Biochemist: The target is DNA polymerase subunit beta from Okeania sp. SIO2B3: MLREQQKVNLKVILAERLKISYSEIAEFCQRWNITELALFGSVLQEDFYPNSDVDILVVYEPYCQLTLSKLLHMQEELETKFGRAVDLVEKAMIKNPYRLSNILKTYQVIYAKQ

The starting antibody Fv is: VH: DVQLQESGPSLVKPSQTLSLTCSVTGDSISRRYWSWIRKFPGNRLEYMGYVNSNGDTYYNPSLKSRISITRDTSKNQYYLDLNSVTTEDTATYYCANVQGSYWGQGTLVTVSA VL: DIVLTQSPATLSVTPGNSVSLSCRASQSVDSDLHWYQQKSHESPRLLIKYASERASGIPSRFSGSGSGTDFTLSINSVETEDFGMYFCQQLNVYSSTFGGGTKLEIK

Folding the sequences together gives this model.
């Protein structure tokens, strides 16, 4: 239960750890047909270091065709924007329900399509 | 710097299981997508399958009854098992990340009696 | 399955001349097409990703174009180190396929 303080200030995380604005994230999501984008893992916690990866969960628009090329292209773009490695996962591609459940317990949504 | 290296037997008898190891240095295998690809005589490439960052596997339908890709994150290795091989499985086998930016050197596996 | 058809099968060229290699997909792959070079006894080398983006360290004489079903790899002023096999690839969630390849050889 060490990570129950998942109410980390997202504005601080975005500005200081990721150096990106909410509007830049919204533009990315709209262009890539993403309906929800969330952070999880160490980026939300004290044990986030200069060389730590950023863990990101996305939900892709259900009427659009997701390919592995598109997922990897999105990941590369985010790596450029953040200046650090990104582990981008798409919610529907997670076959292991225990992995998904663990992510959903600790994640913080930063973009959701209205 | 990311490096991949294949290891395993160079000769396998028909009906046996071909088992290969990919050792990865310079990156954690638990955070990336990792694949096996083979090149047949005559320069034809075949994508065999991959394991994603969640440990889920996706296989070429032509192989799905015979192929298994597994990983050991504590050793930073992932594996190929191809069951019930025939001489038509003779090929150079490569491990690579799915993006295709890192490849092992390739290992020739000959299937022969 | 998406079939990738590469043409020509073999292309003979004098160094210094320019060439274009074709890859045609059996159905649209948008811009999700990638190009590799493979020289004898070497591993494949990623050249172009997402139809037109050069991979890291790839010389500017290599360029890619196209979208949908028709794709081209262009090599301006071919150098002697450019001879070898060239493959296109599409990468889907459940499958990936390679083209049959084009052999670029010295005239």
């Amino acid at each position: 239960m060490l990570r129950e303080q998942q109410k980390v200030n997202l504005k601080v995380i975005l500005a200081e750890r990721l150096k990106i604005s909410y509007s830049e994230i919204a533009e990315f999501c709209q262009r890539w047909n993403i309906t929800e984008l969330a952070l999880f893992g160490s980026v939300l916690q004290e044990d986030f270091y200069p060389n730590s990866d950023v863990d990101i969960l996305v939900v892709y628009e259900p009427y659009c065709q997701l390919t592995l090329s598109k997922l990897l292209h999105m990941q590369e773009e985010l790596e450029t924007k953040f200046g650090r490695a990104v582990d981008l996962v798409e919610k529907a591609m997670i076959k292991n329900p225990y992995r998904l459940s663990n992510i959903l317990k600790t994640y913080q949504v930063i973009y959701a399509k209205q | 710097d990311v490096q991949l290296q294949e290891s395993g037997p160079s000769l396998v008898k028909p009906s046996q299981t071909l088992s290969l190891t990919c050792s990865v240095t310079g990156d954690s295998i638990s955070r990336r997508y990792w694949s096996w690809i083979r090149k047949f005589p005559g320069n034809r490439l075949e994508y065999m399958g991959y394991v994603n960052s969640n440990g889920d596997t996706y296989y070429n339908p032509s192989l799905k009854s015979r192929i298994s890709i597994t990983r050991d994150t504590s050793k930073n290795q992932y594996y190929l098992d191809l069951n019930s091989v025939t001489t038509e499985d003779t090929a150079t086998y490569y491990c690579a990340n799915v993006q295709g930016s890192y490849w092992g050197q390739g290992t020739l596996v000959t299937v022969s009696a | 399955d998406i079939v990738l058809t590469q043409s020509p099968a073999t292309l003979s060229v004098t160094p210094g001349n320019s060439v274009s290699l074709s890859c045609r997909a059996s159905q649209s792959v948008d811009s999700d097409l990638h190009w590799y070079q493979q020289k004898s006894h070497e591993s494949p080398r990623l050249l172009i990703k997402y139809a037109s983006e050069r991979a890291s360290g790839i010389p500017s004489r290599f360029s890619g174009s196209g979208s949908g079903t028709d794709f081209t790899l262009s090599i301006n002023s071919v150098e002697t180190e450019d001879f070898g096999m060239y493959f296109c690839q599409q990468l889907n969630v459940y499958s990936s396929t390679f083209g049959g390849g084009t052999k670029l050889e010295i005239k």

Every structure and effect on binding here is computed, not measured.

With each chain numbered sequentially, light-chain Leu91 touches target Leu68 and hydrogen-bonds through its backbone to target Ser69. Does L91V bind more tightly or more loosely?

Structural biologist: More loosely, the prediction says. Valine touches target Ser69 but loses the hydrogen bonds, perhaps because its early branching disturbs the backbone.

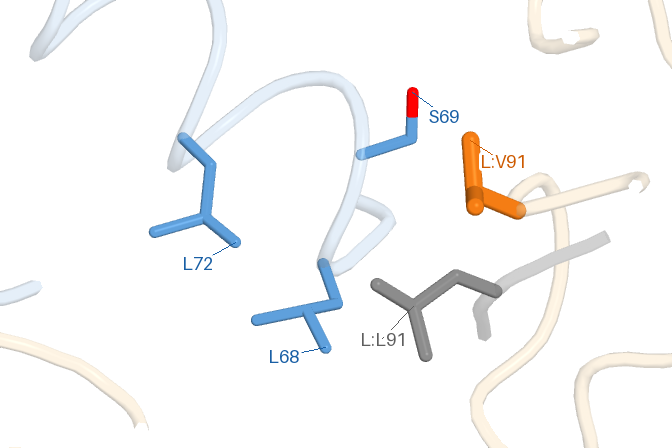
Light-chain L91V, old side chain gray and new orange, with target Leu68 and Ser69 in blue. Dashes in these pictures mark polar contacts in a single prediction; only those that persist from model to model count as bonds in the text.

Biochemist: Light-chain Tyr50 lies against target Ser69, His73 and Glu76, hydrogen-bonding to the latter two. What does Y50G do to affinity?

Structural biologist: Predicted affinity falls sharply. Glycine holds none of these contacts, and new heavy-chain contacts apparently cannot compensate.

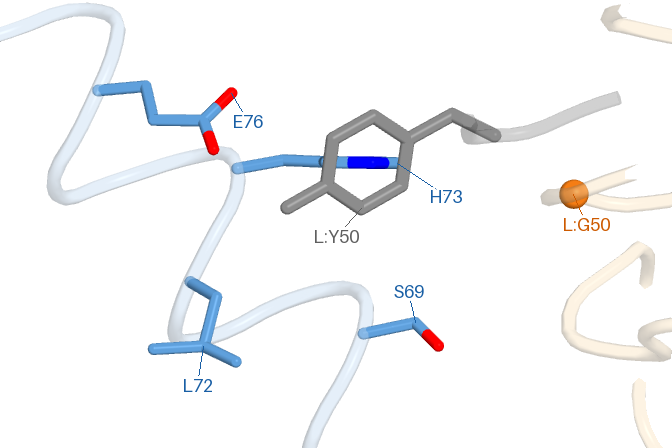
Light-chain Y50G with target Ser69, His73 and Glu76.

Biochemist: Heavy-chain Val98 rests on target Leu68. How do you rate V98A?

Structural biologist: Beneficial, as modelled, so this becomes the parent sequence. Alanine only grazes target Leu68 and Leu72, and heavy-chain Gln99 stops packing against the latter. The contacts don't explain the gain.

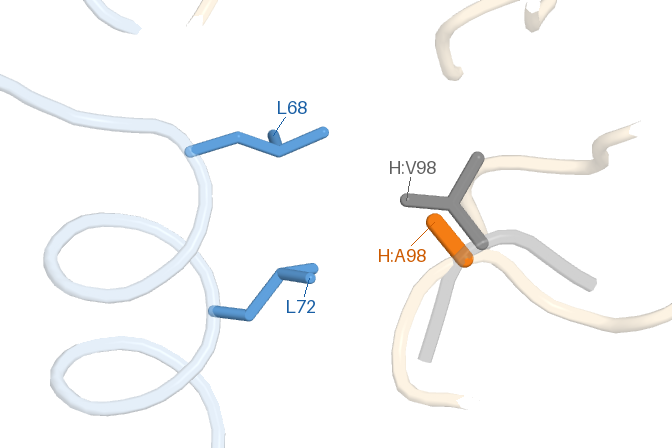
Heavy-chain V98A with target Leu68 and Leu72.

Biochemist: Heavy-chain Asn54 hydrogen-bonds to target Arg99. Light-chain Asn92 brushes target Thr67 and Leu68, and light-chain Val93 touches target Thr67 and Met93. Do N54D, N92D and V93F together tighten or loosen binding?

Structural biologist: They are predicted to tighten it, and all are kept. Heavy-chain Asp54 forms a salt bridge with target Arg99, light-chain Asp92 meets target Thr67, and the phenylalanine spans target Leu66, Thr67, Leu68, Leu71 and Met93. Charge pairing and fuller hydrophobic cover may both help.

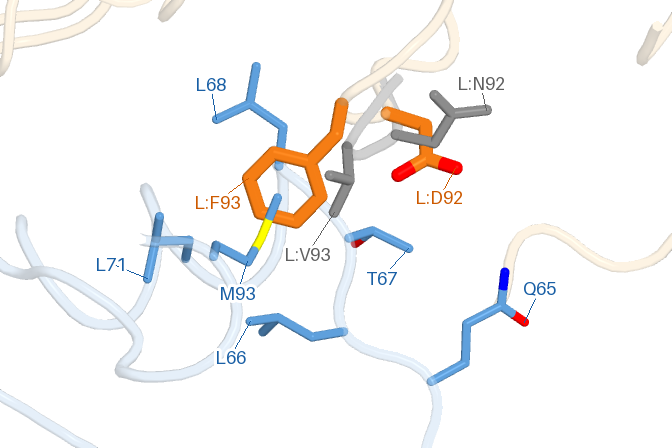
Light-chain V93F and N92D with target Leu66, Thr67, Leu68, Leu71 and Met93.

Biochemist: Heavy-chain Arg32 pairs with target Glu79, heavy-chain Gln99 contacts target Leu72 and Glu76, and light-chain Tyr94 grazes target Met93. Evaluate R32G, Q99A and Y94D.

Structural biologist: Computed affinity increases, making this design the parent sequence. Alanine just reaches target Leu72 and Glu76, and the other two make no lasting contact, so the reason is unclear.

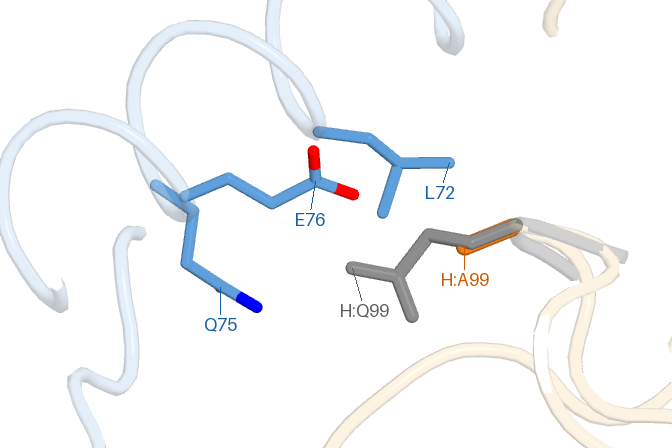
Heavy-chain Q99A with target Leu72 and Glu76.

Biochemist: Heavy-chain Arg31 pairs with target Asp53. Light-chain Asp30 and Asp32 pair with target Lys70, and the second also hydrogen-bonds to target Thr67. Rate R31E, D30E and D32T.

Structural biologist: Very harmful, by prediction. Heavy-chain Glu31 faces target Asp53, Asp55 and Asp87, which probably repel it. Light-chain Glu30 keeps its salt bridge, but the threonine loses both polar links.

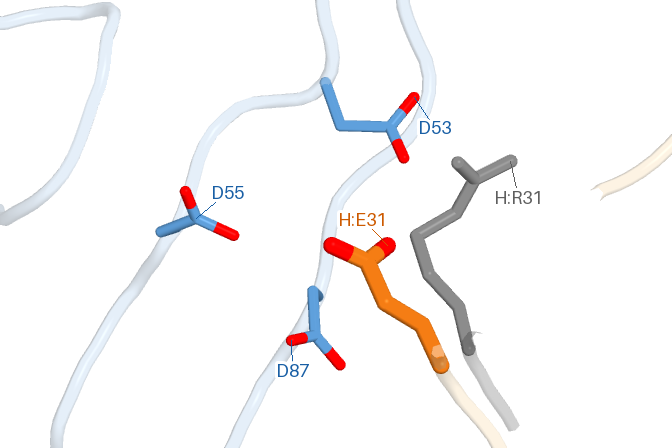
Heavy-chain R31E with target Asp53, Asp55 and Asp87.

Biochemist: Heavy-chain Ile29 and Ser53 and light-chain Asp94 have no stable target contacts. Is binding tighter or looser with I29V, S53R and D94Y?

Structural biologist: Neither; it is modelled as about equal, and the parent sequence stays. The arginine pairs with target Asp87 but sits against target Arg99, so attraction and repulsion may cancel. Valine stays out of contact, and tyrosine skims target Met93.

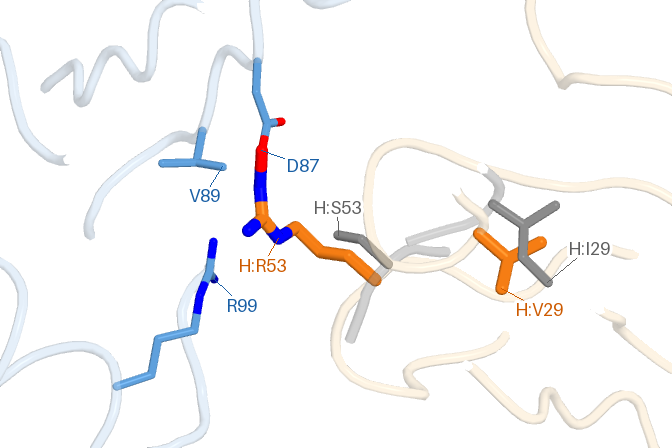
Heavy-chain S53R and I29V with target Asp87 and Arg99.

Biochemist: Light-chain Tyr50 and Leu91 both meet target Ser69, while light-chain Phe93 covers the hydrophobic patch. How do Y50S, L91S and F93L affect affinity?

Structural biologist: Expected affinity drops greatly. Light-chain Ser50 only brushes target His73, light-chain Ser91 loses target Leu68, and the new leucine misses target Leu71. The smaller side chains probably leave this helix poorly covered.

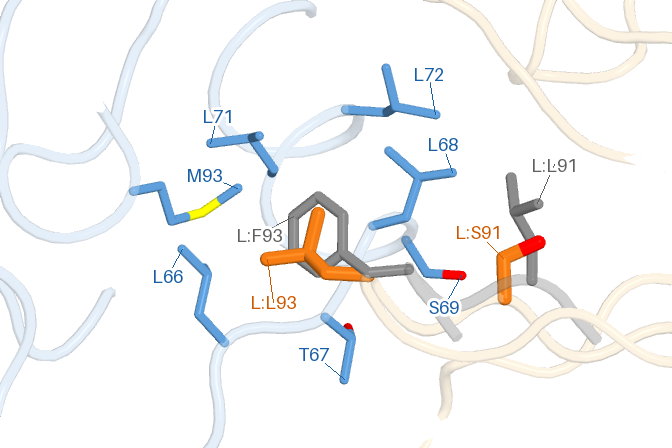
Light-chain F93L and L91S with target Leu68, Ser69 and Leu71.

Biochemist: Rate light-chain F93V alone, replacing the ring that reaches target Leu66, Thr67, Leu68, Leu71 and Met93.

Structural biologist: Harmful, the prediction suggests. Valine keeps only target Leu68 and Met93, and light-chain Asp92 loses its hydrogen bond to the backbone of target Leu68. This swap isolates phenylalanine's value, which likely comes from its broad ring.

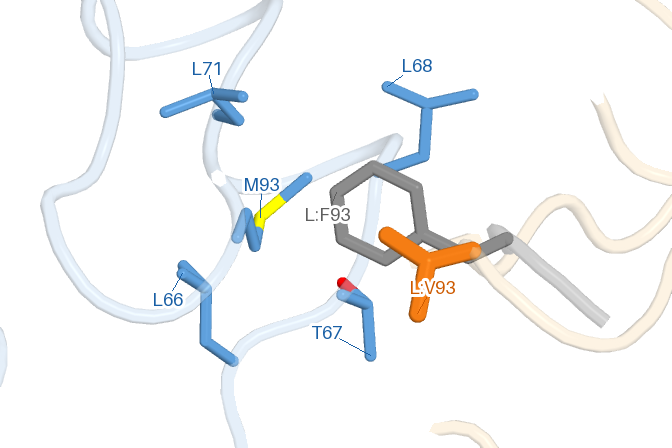
Light-chain F93V with target Leu66, Leu68, Leu71 and Met93.

Biochemist: Light-chain Asp32, Leu91 and Phe93 engage target Lys70, Ser69 and the hydrophobic patch, respectively. Tighter or looser with D32Y, L91Q and F93M?

Structural biologist: Far looser, as computed. Tyrosine touches target Lys70 without pairing its charge, glutamine loses the hydrogen bonds to target Ser69, and methionine misses target Leu71. Any of these could contribute.

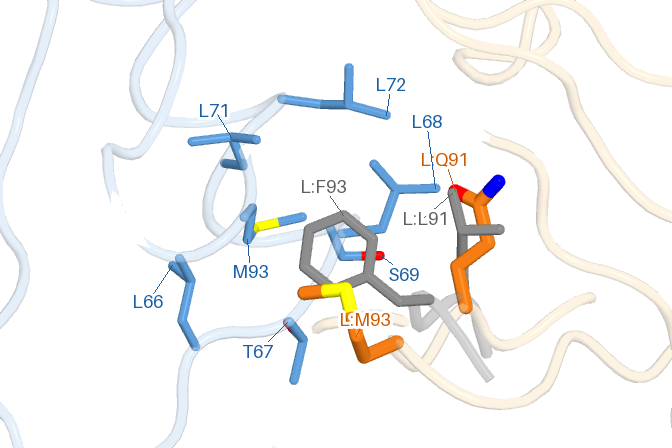
Light-chain F93M and L91Q with target Leu68, Ser69 and Leu71.

Biochemist: Light-chain Asp30 pairs with target Lys70, light-chain Tyr50 bonds to target His73 and Glu76, and light-chain Asp92 to target Leu68. Evaluate D30F, Y50Q and D92L.

Structural biologist: Modelled affinity decreases steeply. Phenylalanine meets target Gln65, and both salt bridges to target Lys70 vanish. Glutamine misses target Glu76, and leucine loses the bond to target Leu68. Shedding so much polar anchoring is the likely cause.

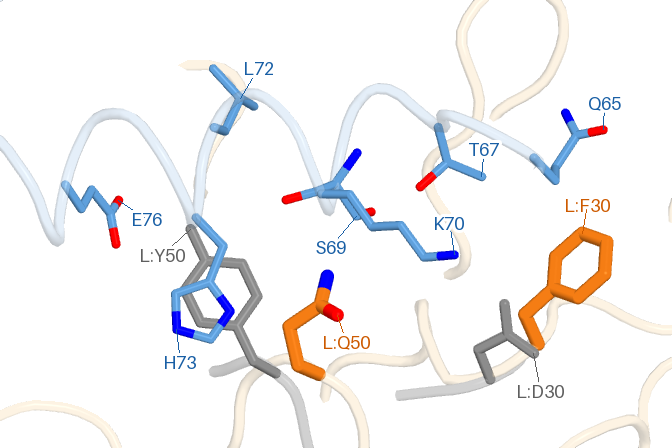
Light-chain Y50Q and D30F with target Gln65, Lys70, His73 and Glu76.

Biochemist: Rate light-chain L91M, where leucine contacts target Leu68 and Ser69.

Structural biologist: Neutral in the prediction, so leucine stays. Methionine preserves the packing and backbone hydrogen bonds, probably because it too is hydrophobic and unbranched near the backbone.

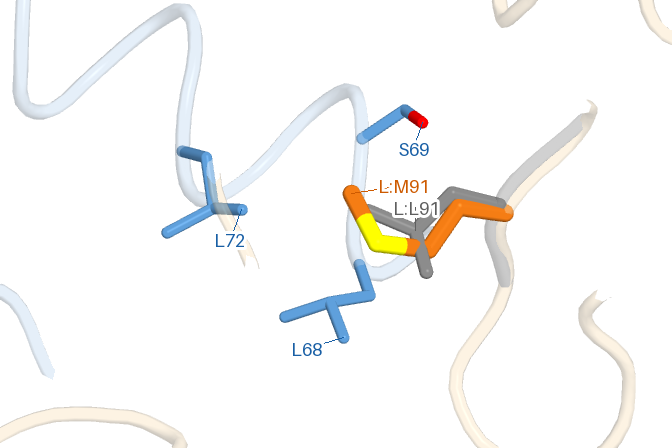
Light-chain L91M with target Leu68 and Ser69.

Biochemist: Heavy-chain Asp56 pairs with target Lys95, light-chain Asp30 with target Lys70, and light-chain Phe93 covers the patch. Do D56E, D30F and F93L tighten or loosen binding?

Structural biologist: They are expected to loosen it. Both salt bridges go, though glutamate still touches target Lys95, and leucine reaches only target Leu68 and Met93. Keeping a charge apparently doesn't guarantee the geometry for pairing.

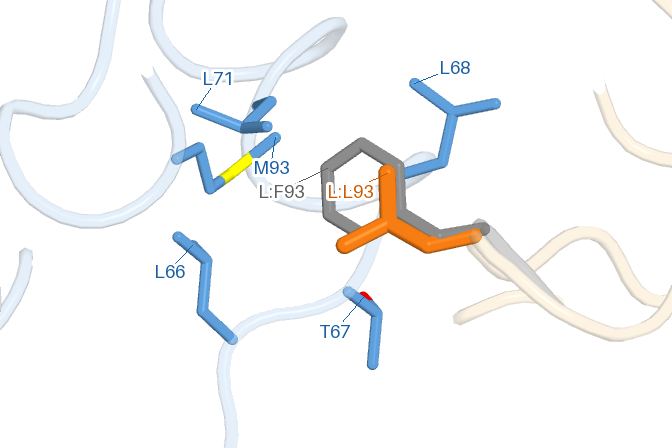
Light-chain F93L with target Leu68, Leu71 and Met93.

Biochemist: Heavy-chain Tyr33 lies on target Leu68 and Leu71, while light-chain Asp30 and Asp92 hold target Lys70 and Leu68, respectively. Evaluate Y33M, D30E and D92N.

Structural biologist: Predicted affinity is much lower. Methionine keeps both leucine contacts and glutamate keeps the salt bridge, but asparagine loses the hydrogen bond to target Leu68. The contacts only partly explain so large a drop.

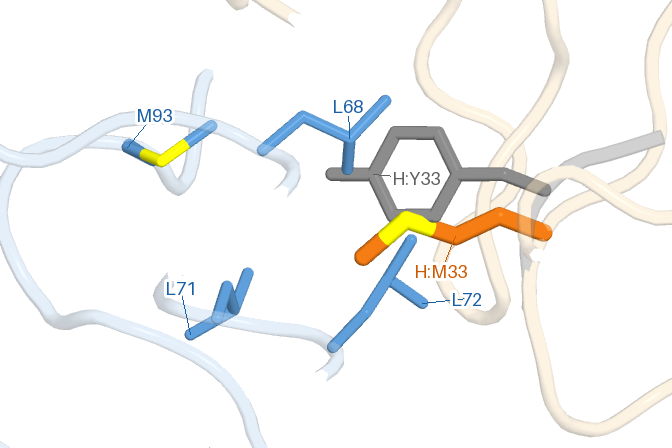
Heavy-chain Y33M with target Leu68 and Leu71.

Biochemist: Heavy-chain Arg31 meets target Asp53 and Asp87, while light-chain Asp30 and Phe93 meet target Lys70 and the patch. Rate R31E, D30E and F93Q.

Structural biologist: Harmful, as modelled. Light-chain Glu30 still pairs with target Lys70, but heavy-chain Glu31 faces the acidic cluster, and glutamine retains only target Met93. Repulsion and lost hydrophobic cover are both plausible causes.

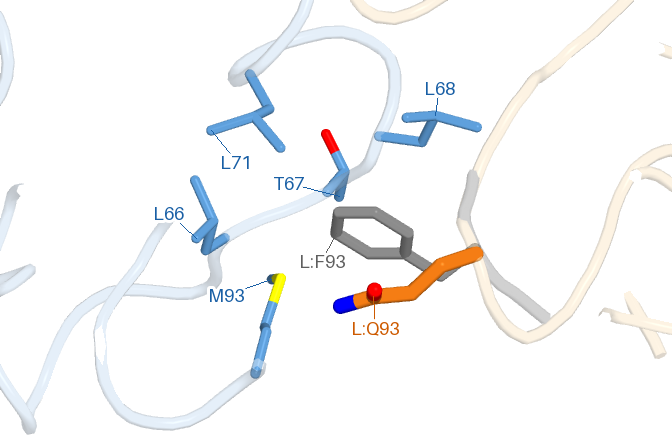
Light-chain F93Q with target Leu68, Leu71 and Met93.

Biochemist: Light-chain Tyr50, Leu91 and Phe93 line the target from Leu66 to Glu76. Tighter or looser with Y50P, L91V and F93L?

Structural biologist: Much looser, by prediction. Proline gives up target Glu76, valine loses the backbone-to-backbone bond with target Ser69, and leucine covers less of the patch. Light-chain His34 also releases target Ser69, suggesting a poorer fit along the helix.

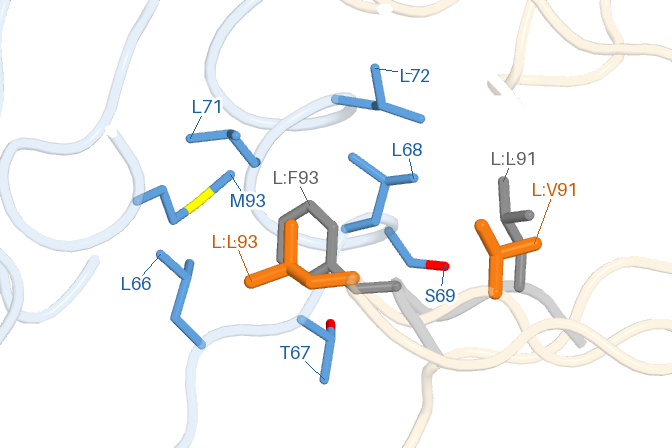
Light-chain F93L and L91V with target Leu68, Ser69 and Met93.

Biochemist: Which design is best overall?

Structural biologist: The one carrying heavy-chain R32G, N54D, V98A and Q99A with light-chain N92D, V93F and Y94D. It is predicted to bind far better than the start, with a confidently modelled interface: VH: DVQLQESGPSLVKPSQTLSLTCSVTGDSISRGYWSWIRKFPGNRLEYMGYVNSDGDTYYNPSLKSRISITRDTSKNQYYLDLNSVTTEDTATYYCANAAGSYWGQGTLVTVSA VL: DIVLTQSPATLSVTPGNSVSLSCRASQSVDSDLHWYQQKSHESPRLLIKYASERASGIPSRFSGSGSGTDFTLSINSVETEDFGMYFCQQLDFDSSTFGGGTKLEIK

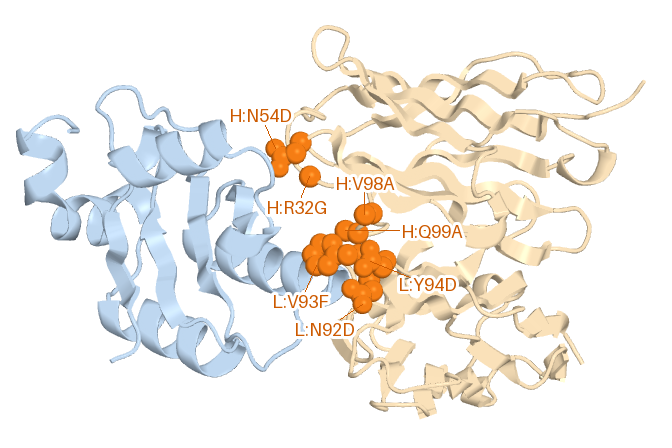
The final complex, target pale blue and binder pale orange, with changed side chains as orange spheres.

Biochemist: What does this target want from a binder?

Structural biologist: The predictions favor hydrophobic cover around target Leu68, Leu71 and Met93, from light-chain Phe93, heavy-chain Tyr33 and Tyr50, and leucine or methionine at light-chain 91. They favor hydrogen bonds from that position's backbone to target Ser69, from light-chain Tyr50 to target His73 and Glu76, and from light-chain Asp92 to target Leu68. Alanine suffices at heavy-chain 98 and 99.

They also favor matched charges, though that evidence comes from combined swaps: light-chain Asp30 and Asp32 for target Lys70, heavy-chain Asp54 and Asp56 for target Arg99 and Lys95, and heavy-chain Arg31 for target Asp53. They argue against an acid at heavy-chain 31, valine at light-chain 91, and losing the aromatic rings at light-chain 50 and 93.